Interviewer: What is the target, and what does the binder look like at the start?

Designer: The target is a PilZ domain-containing protein from Echinimonadaceae; PilZ domains are best known for binding the bacterial messenger cyclic di-GMP. The binder is an antibody Fv, a heavy-chain and a light-chain variable domain, each numbered sequentially from its first residue.

Target sequence: MITQGERRNFIRMSVDTPIRVKRLDSGDTISGTCQNLSATGLAVILSEPLKMGEEVEVFIDSTGDNIRPLEATATVLRMDPIEQDQYDVGFEITGYK

Starting binder sequence: VH: EVQLVQSGAEVKKPGESLKISCKGSGYDFSFGTIGWVRQMPGKGLEWMGIILILHNLKRYSPSFQGQVTISADKSISTAYLQWSSLKASDTAMYYCARIDSETTSLDFWGQGTLVTVSS VL: DIQMTQSPSSLSASVGDRVTITCRASQSISNSLNWYQQKPGKAPKLLIYAASSLQSGVPSRFSGSGSGTDFTLTISSLQPEDFATYYCQQYSNDTFTFGQGTKVEVK

Predicted complex (target, then binder):
Amino acid sequence: MITQGERRNFIRMSVDTPIRVKRLDSGDTISGTCQNLSATGLAVILSEPLKMGEEVEVFIDSTGDNIRPLEATATVLRMDPIEQDQYDVGFEITGYK
Amino acid sequence: EVQLVQSGAEVKKPGESLKISCKGSGYDFSFGTIGWVRQMPGKGLEWMGIILILHNLKRYSPSFQGQVTISADKSISTAYLQWSSLKASDTAMYYCARIDSETTSLDFWGQGTLVTVSS
Amino acid sequence: DIQMTQSPSSLSASVGDRVTITCRASQSISNSLNWYQQKPGKAPKLLIYAASSLQSGVPSRFSGSGSGTDFTLTISSLQPEDFATYYCQQYSNDTFTFGQGTKVEVK
Repeated sequence: MITQGERRNFIRMSVDTPIRVKRLDSGDTISGTCQNLSATGLAVILSEPLKMGEEVEVFIDSTGDNIRPLEATATVLRMDPIEQDQYDVGFEITGYK
Repeated sequence: EVQLVQSGAEVKKPGESLKISCKGSGYDFSFGTIGWVRQMPGKGLEWMGIILILHNLKRYSPSFQGQVTISADKSISTAYLQWSSLKASDTAMYYCARIDSETTSLDFWGQGTLVTVSS
Repeated sequence: DIQMTQSPSSLSASVGDRVTITCRASQSISNSLNWYQQKPGKAPKLLIYAASSLQSGVPSRFSGSGSGTDFTLTISSLQPEDFATYYCQQYSNDTFTFGQGTKVEVK
């Protein structure tokens, strides 16, 4: 059985790349840093919190390491406050564009 | 059934370029991760780097960073290992292997590509 | 980077012997360790994953143990087909470092 926060069935590779997160309900865009990425998920540091289960679009335009641009839909699986204005957010990718 | 089929043996001279291939079948290649491993004659296994195919996300061993290029073409289920200028010390067997997502292990290996670089 | 040191580099053994090979990581890798077998002229074959889990199709005489920094591969009763070189390999922190190998030879 796979539970939230314990889903580790795919290789996650550490990255350090800008990412934009667009809330589907409001259209608001939050900038952040993608910490790691797998075929089915990603972890992001954001300056604003998100709600558990919230649906978003995520965008990575480019990297210096030849990562392909990413445009995908995702759902919040984990939201951990780190310190003031820093949140470690885990996503499950639900669709690729 | 999962298979990784590598391109054939190569005999090259120092300074030449080379691109060897690893074609995967029997699984969803695009969602997979391929690792490359070197084995010099009589020596052990050395990981060279990995590629998460879907995102073209690469990670190289420090010993190989800048020495080789790992790439893939999803449309033909093929990963590549490439040198721009071979050295005699590149003489080795080169394996590709699939990194299994559930166990995080090299569970299927190609047959190897022997590269010989000599003047 | 995480270094993996195997001991011994080689050993001589007879059929029926209990063989133990150790692998030490330069820092804790929890249970993120695999074991492989390689025979001359062949690609390596996965034996053990996650330190102690036996890969499908691998004989039960093979077992793995350990966590953190110290790991052991044990062959409970060596068979003729077990003369080979064995490698540990860690997969922590997006790296896949192999140990230098342990050659198991006929005594």

Interviewer: Where does the binder sit?

Designer: On a patch made of three target loops, Arg7 to Val15, Ser38 to Thr40 and Asn66 to Arg68, beside strand residues Leu37, Leu70, Ile93 and Tyr96. It mixes greasy side chains, such as Ile11, Met13 and Leu37, with exposed backbone and several arginines. The heavy-chain CDR-H2 covers most of it. Structures and outcomes alike are computed, not measured, including whether each change helps, hurts or leaves binding alone.

Interviewer: The first candidate carries one light-chain change, D94S, in CDR-L3. How does it fare?

Designer: It is predicted to be tolerated, ranking level with the incumbent, which stays the starting design. Asp94 packs on target Met13 and Ser14 and hydrogen-bonds to Ser14; Ser94 only grazes Arg12. The shorter side chain probably cannot reach as far, yet losing those contacts costs little here.

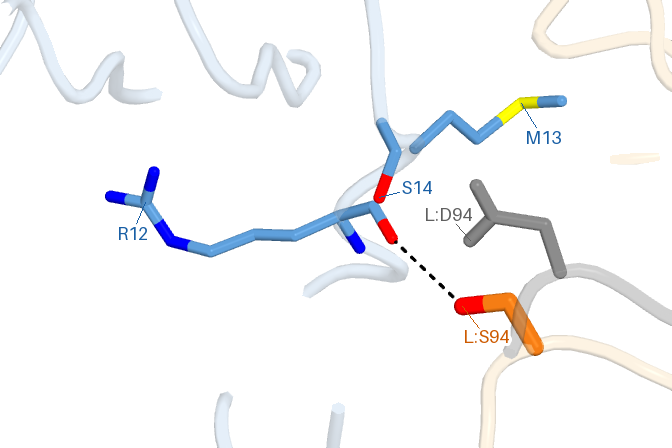
Light-chain D94S near target Arg12, Met13 and Ser14, with the old side chain gray, the new one orange and the target residues blue. Here and below, any dashes link polar atoms that lie close in one sampled model; the text counts only contacts that most of the models share.

Interviewer: Next is heavy-chain R59S, in CDR-H2.

Designer: Computed binding holds steady, and the incumbent stays. The Arg59 side chain hydrogen-bonds to the backbone of target Ser14, whereas Ser59 just brushes Met13. Heavy-chain Leu57 gains packing on Leu37, which may offset part of the loss.

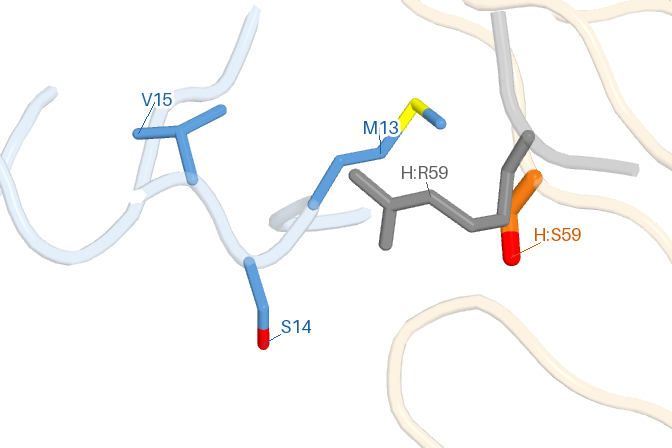
Heavy-chain R59S near target Met13, Ser14 and Val15.

Interviewer: And heavy-chain S101D, in CDR-H3?

Designer: No real difference in rank, so the incumbent is unchanged. Ser101 packs on target Phe10 and hydrogen-bonds to the backbone of Asn9. Asp101 keeps the packing but loses the hydrogen bond. That bond seems to contribute little.

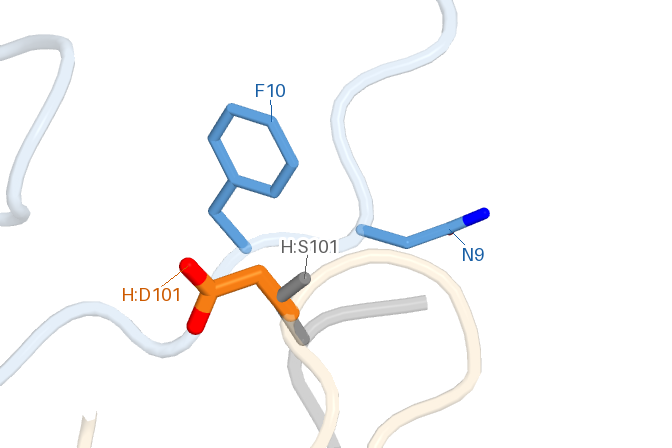
Heavy-chain S101D beside target Asn9 and Phe10.

Interviewer: Now a pair in the heavy-chain: F31N in CDR-H1 with L57R in CDR-H2.

Designer: This candidate ranks far worse, and the incumbent stays. Phe31 packs on target Ala39, and Leu57 sits against Met13, Val15 and Ile67. With both changes, the model no longer places the binder reliably, so there are no new contacts to read. A likely reason is that two greasy contacts give way to polar or charged groups, though the pair cannot be split.

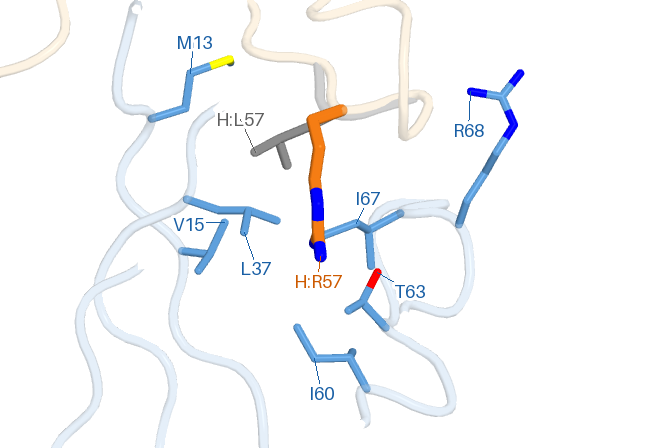
Heavy-chain L57R, laid onto the earlier design's pose, near target Met13, Val15, Leu37 and Ile67.

Interviewer: Another heavy-chain pair: L54H in CDR-H2 and S101I in CDR-H3.

Designer: The pair is predicted to weaken binding, and it is not carried forward. Leu54 packs on target Ala39 and Tyr96, while its backbone hydrogen-bonds to Arg68. Again the new complex is not predicted with confidence. Trading greasy Leu54 for a more polar histidine may hurt, but S101I could share the blame.

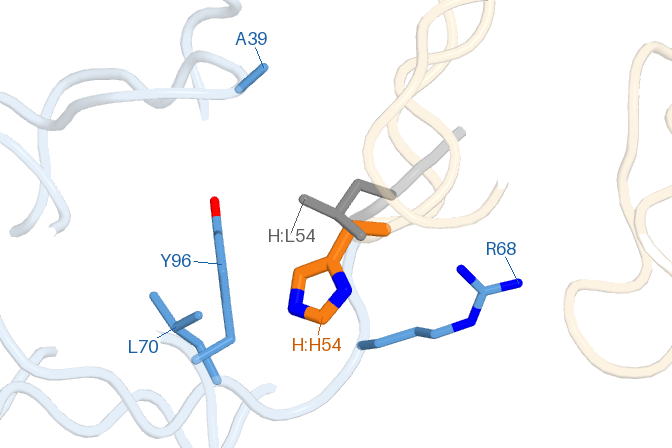
Heavy-chain L54H near target Ala39, Arg68, Leu70 and Tyr96.

Interviewer: Two more CDR-H2 changes arrive together, heavy-chain L52M and L54V.

Designer: Computed binding goes up by a large margin, and this candidate becomes the incumbent. Leu52 packs on target Met13 and Ser38; Met52 keeps both and adds Ile11 and Leu37. Val54 retains the packing on Ala39 and Tyr96 and the backbone hydrogen bond to Arg68. Methionine's long, flexible, greasy side chain plausibly suits this patch, but the two changes are never tested apart.

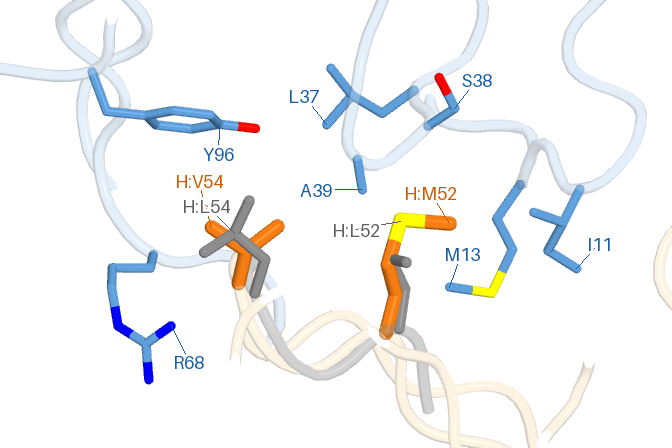
Heavy-chain L52M and L54V near target Ile11, Met13, Leu37, Ala39 and Tyr96.

Interviewer: From that incumbent, heavy-chain I53T and V54N, side by side in CDR-H2.

Designer: They are predicted to be badly damaging, so the incumbent stands. Thr53 keeps the backbone hydrogen bond to target Arg68. Asn54 still packs on Ala39 and Tyr96 and even gains side-chain hydrogen bonds to Tyr96 and the Ala39 backbone, but its own backbone loses Arg68. Polar asparagine may be a poor trade for valine in a greasy contact; extra hydrogen bonds do not rescue the pair.

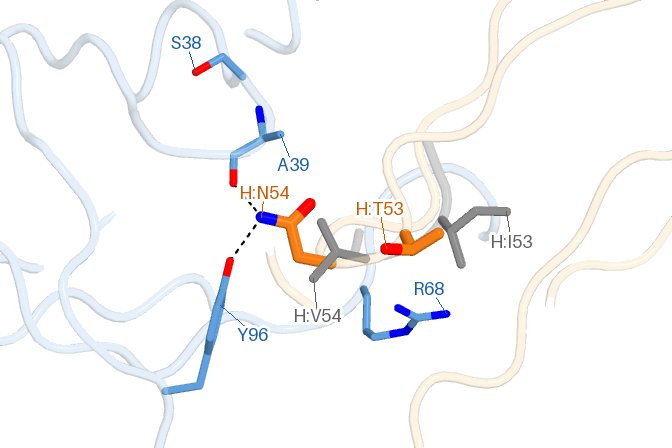
Heavy-chain I53T and V54N near target Ser38, Ala39, Arg68 and Tyr96.

Interviewer: What about heavy-chain H55F with R59K, both in CDR-H2?

Designer: It ranks far below the incumbent, which is kept. The His55 side chain packs on target Leu37 and Tyr96 and hydrogen-bonds to the Ser38 backbone. Phe55 packs more widely, reaching Ala39 and Leu70 as well, but cannot make that side-chain hydrogen bond. Lys59 preserves the contacts of Arg59 with Met13 and the Ser14 backbone. The lost polar contact at 55 is a plausible cause, not a proven one.

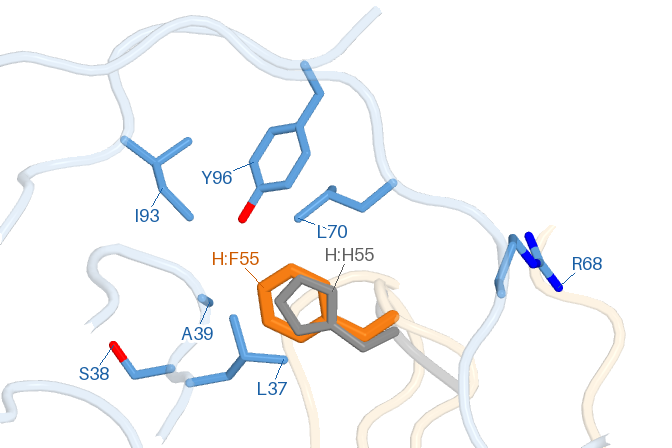
Heavy-chain H55F near target Leu37, Ser38, Ala39, Leu70 and Tyr96.

Interviewer: The next candidate spans both chains: heavy-chain E102R in CDR-H3 and light-chain D94I in CDR-L3.

Designer: Predicted binding is about the same, and the incumbent remains. Glu102 makes only slight contact with target Arg7, and Arg102 only slight contact with Glu6, Asn9 and Phe10. Ile94 gives up the Asp94 contacts with Met13 and Ser14, as a greasy side chain cannot replace the hydrogen bonds. Any separate effects of the two changes stay hidden.

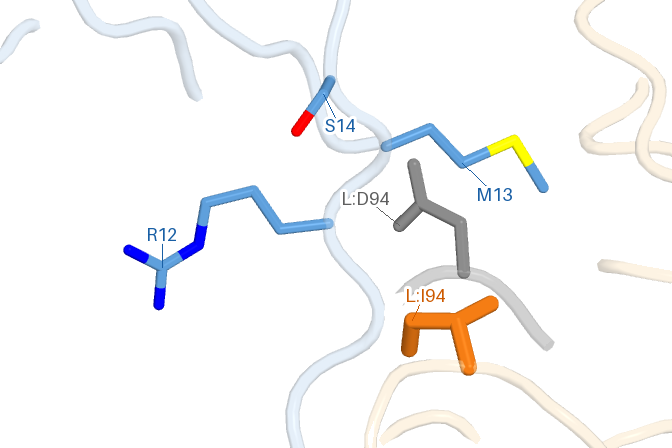
Light-chain D94I near target Arg12, Met13 and Ser14.

Interviewer: Position 94 again, now alone: light-chain D94E.

Designer: This change is predicted to strengthen binding, and the candidate takes over as the incumbent. Glu94 keeps the hydrogen bonds to target Ser14, side chain and backbone, and the packing on Met13, and adds packing on Ser14. The acid is the same but longer, which probably gives it better reach. Heavy-chain Phe31 loses its packing on Ala39, evidently an affordable loss.

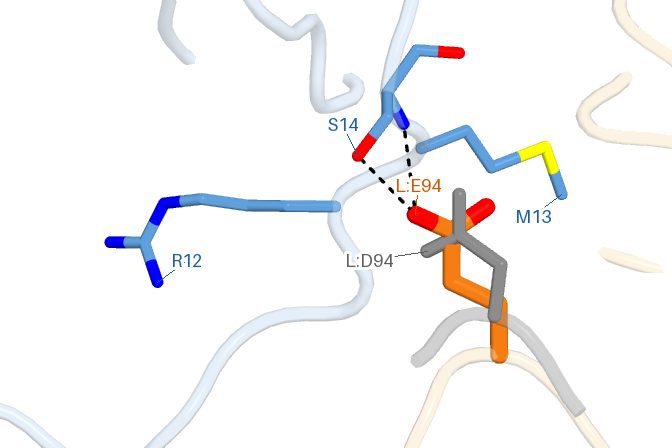
Light-chain D94E near target Arg12, Met13 and Ser14.

Interviewer: Then heavy-chain F31Q in CDR-H1 with L57Y in CDR-H2.

Designer: Computed binding drops sharply, and the incumbent holds. Phe31 packs on target Tyr96, while Gln31 makes only glancing contact with Ala39 and Tyr96. Tyr57 still packs on Met13 and Val15, swaps Leu37 for Ile67, and gains a hydrogen bond to the Ser14 backbone. Heavy-chain Arg59 loses its own bond to that backbone. Polar glutamine looks ill-suited to a greasy contact, but Tyr57 may contribute to the drop.

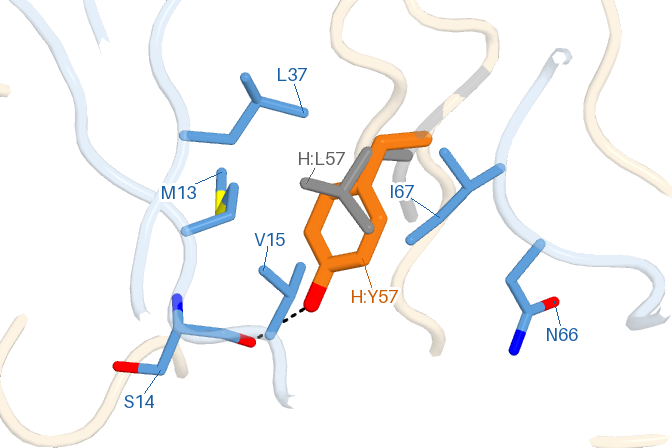
Heavy-chain L57Y near target Met13, Ser14, Val15, Leu37 and Ile67.

Interviewer: Heavy-chain F31M follows, together with S105A in CDR-H3.

Designer: The candidate ranks better and becomes the new incumbent. Met31 packs on both target Ala39 and Tyr96, where Phe31 has only Tyr96. Residue 105 has no steady target contact before or after. A flexible, greasy methionine plausibly fits well here, though S105A could still act indirectly. Heavy-chain His55 also gains a hydrogen bond to Tyr96, and heavy-chain Thr104 and light-chain Tyr91 now pack on Ile11.

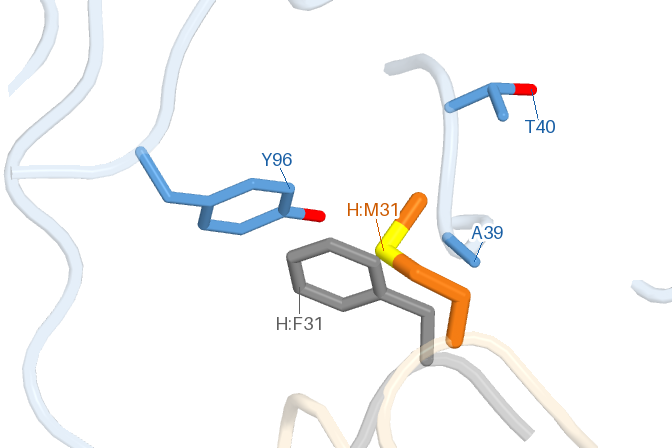
Heavy-chain F31M near target Ala39, Thr40 and Tyr96.

Interviewer: Back to position 59, with heavy-chain R59L by itself.

Designer: It is predicted to weaken binding, so the incumbent stays. Leu59 keeps the packing on target Met13 but, having no polar group, loses the hydrogen bond to the Ser14 backbone. The new contacts of His55, Thr104 and Tyr91 vanish too. Since R59S is tolerated in the starting design, the value of Arg59 appears to depend on its surroundings.

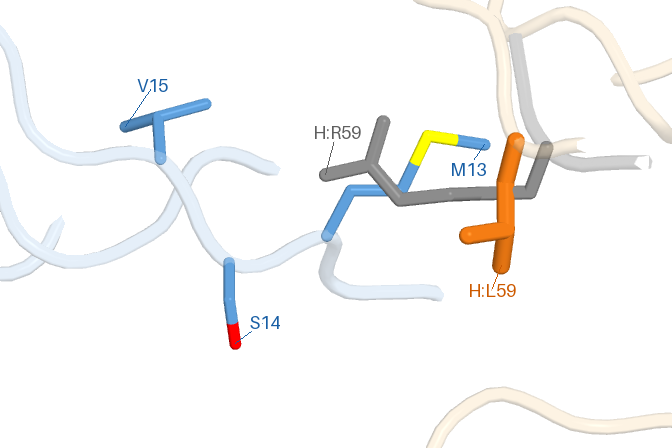
Heavy-chain R59L near target Met13, Ser14 and Val15.

Interviewer: And heavy-chain S101G, in CDR-H3?

Designer: It is predicted to be tolerated, with no clear gain, and the incumbent is retained. Ser101 packs on target Asn9 and pairs backbone to backbone with Phe10. Gly101 has no side chain to pack but keeps the backbone pairing, which may be what matters more.

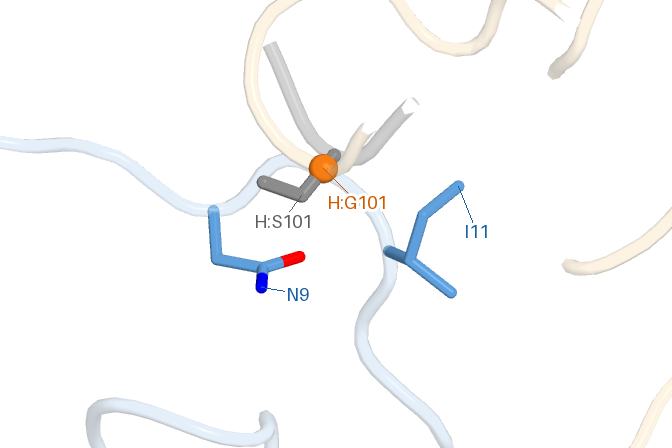
Heavy-chain S101G near target Asn9 and Ile11.

Interviewer: Now heavy-chain T104Y in CDR-H3 with light-chain E94G in CDR-L3.

Designer: This pair ranks far worse, leaving the incumbent in place. Tyr104 packs on target Asn9, Phe10 and Ile11, where Thr104 touches only Ile11. Gly94, lacking a side chain, loses everything Glu94 makes with Met13 and Ser14. That loss may matter, but milder results for other changes at 94 suggest it is not the whole story, and the contacts do not settle it.

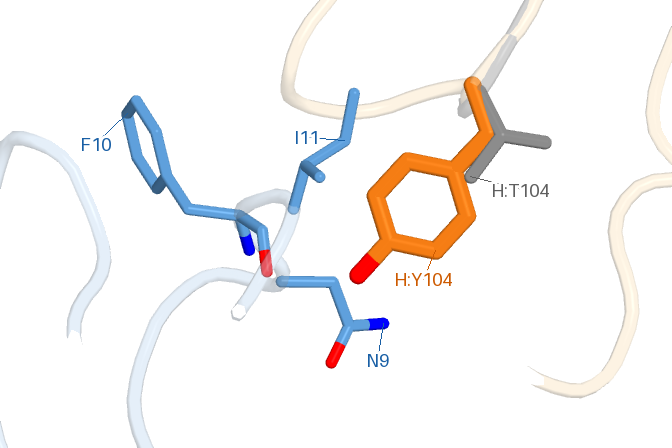
Heavy-chain T104Y near target Asn9, Phe10 and Ile11.

Interviewer: Which design ends up best?

Designer: The one combining heavy-chain F31M, L52M, L54V and S105A with light-chain D94E. It ranks far better than the starting design, and its interface is predicted with confidence.

Final binder sequence: VH: EVQLVQSGAEVKKPGESLKISCKGSGYDFSMGTIGWVRQMPGKGLEWMGIIMIVHNLKRYSPSFQGQVTISADKSISTAYLQWSSLKASDTAMYYCARIDSETTALDFWGQGTLVTVSS VL: DIQMTQSPSSLSASVGDRVTITCRASQSISNSLNWYQQKPGKAPKLLIYAASSLQSGVPSRFSGSGSGTDFTLTISSLQPEDFATYYCQQYSNETFTFGQGTKVEVK

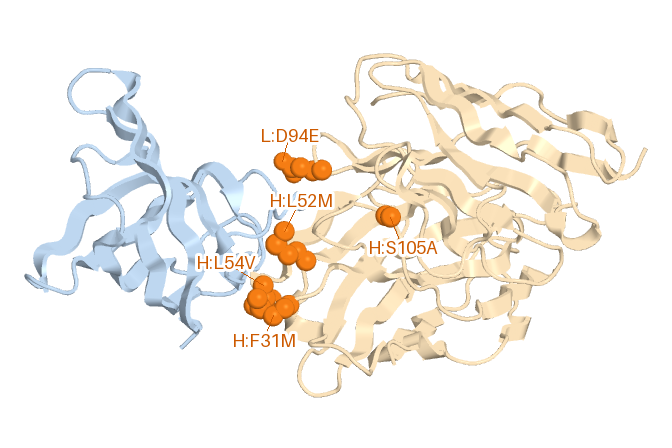
The whole final complex, target pale blue and binder pale orange, with the side chains that differ from the start as orange spheres.

Interviewer: So what does this target want from a binder?

Designer: The predictions favor a greasy heavy-chain core. Position 31 suits methionine against target Ala39 and Tyr96; both candidates with a polar residue there fall sharply, though each also changes Leu57. Position 52 suits methionine across Ile11, Met13, Leu37 and Ser38, and 54 suits valine, though those two arrive together. Leucine is the safe choice at 57, since arginine and tyrosine appear only in losing pairs.

Around that core, the predictions favor selected polar contacts. Histidine at 55 both packs and hydrogen-bonds, and phenylalanine looks risky despite wider packing. Arginine at 59 is worth keeping in the final setting. Light-chain 94 favors glutamate, whose reach to Ser14 beats aspartate's. Heavy-chain 101 is forgiving: aspartate and glycine are tolerated, while isoleucine is seen only in a losing pair. The main things to avoid are polar swaps in the greasy core and the assumption that more contacts mean stronger predicted binding.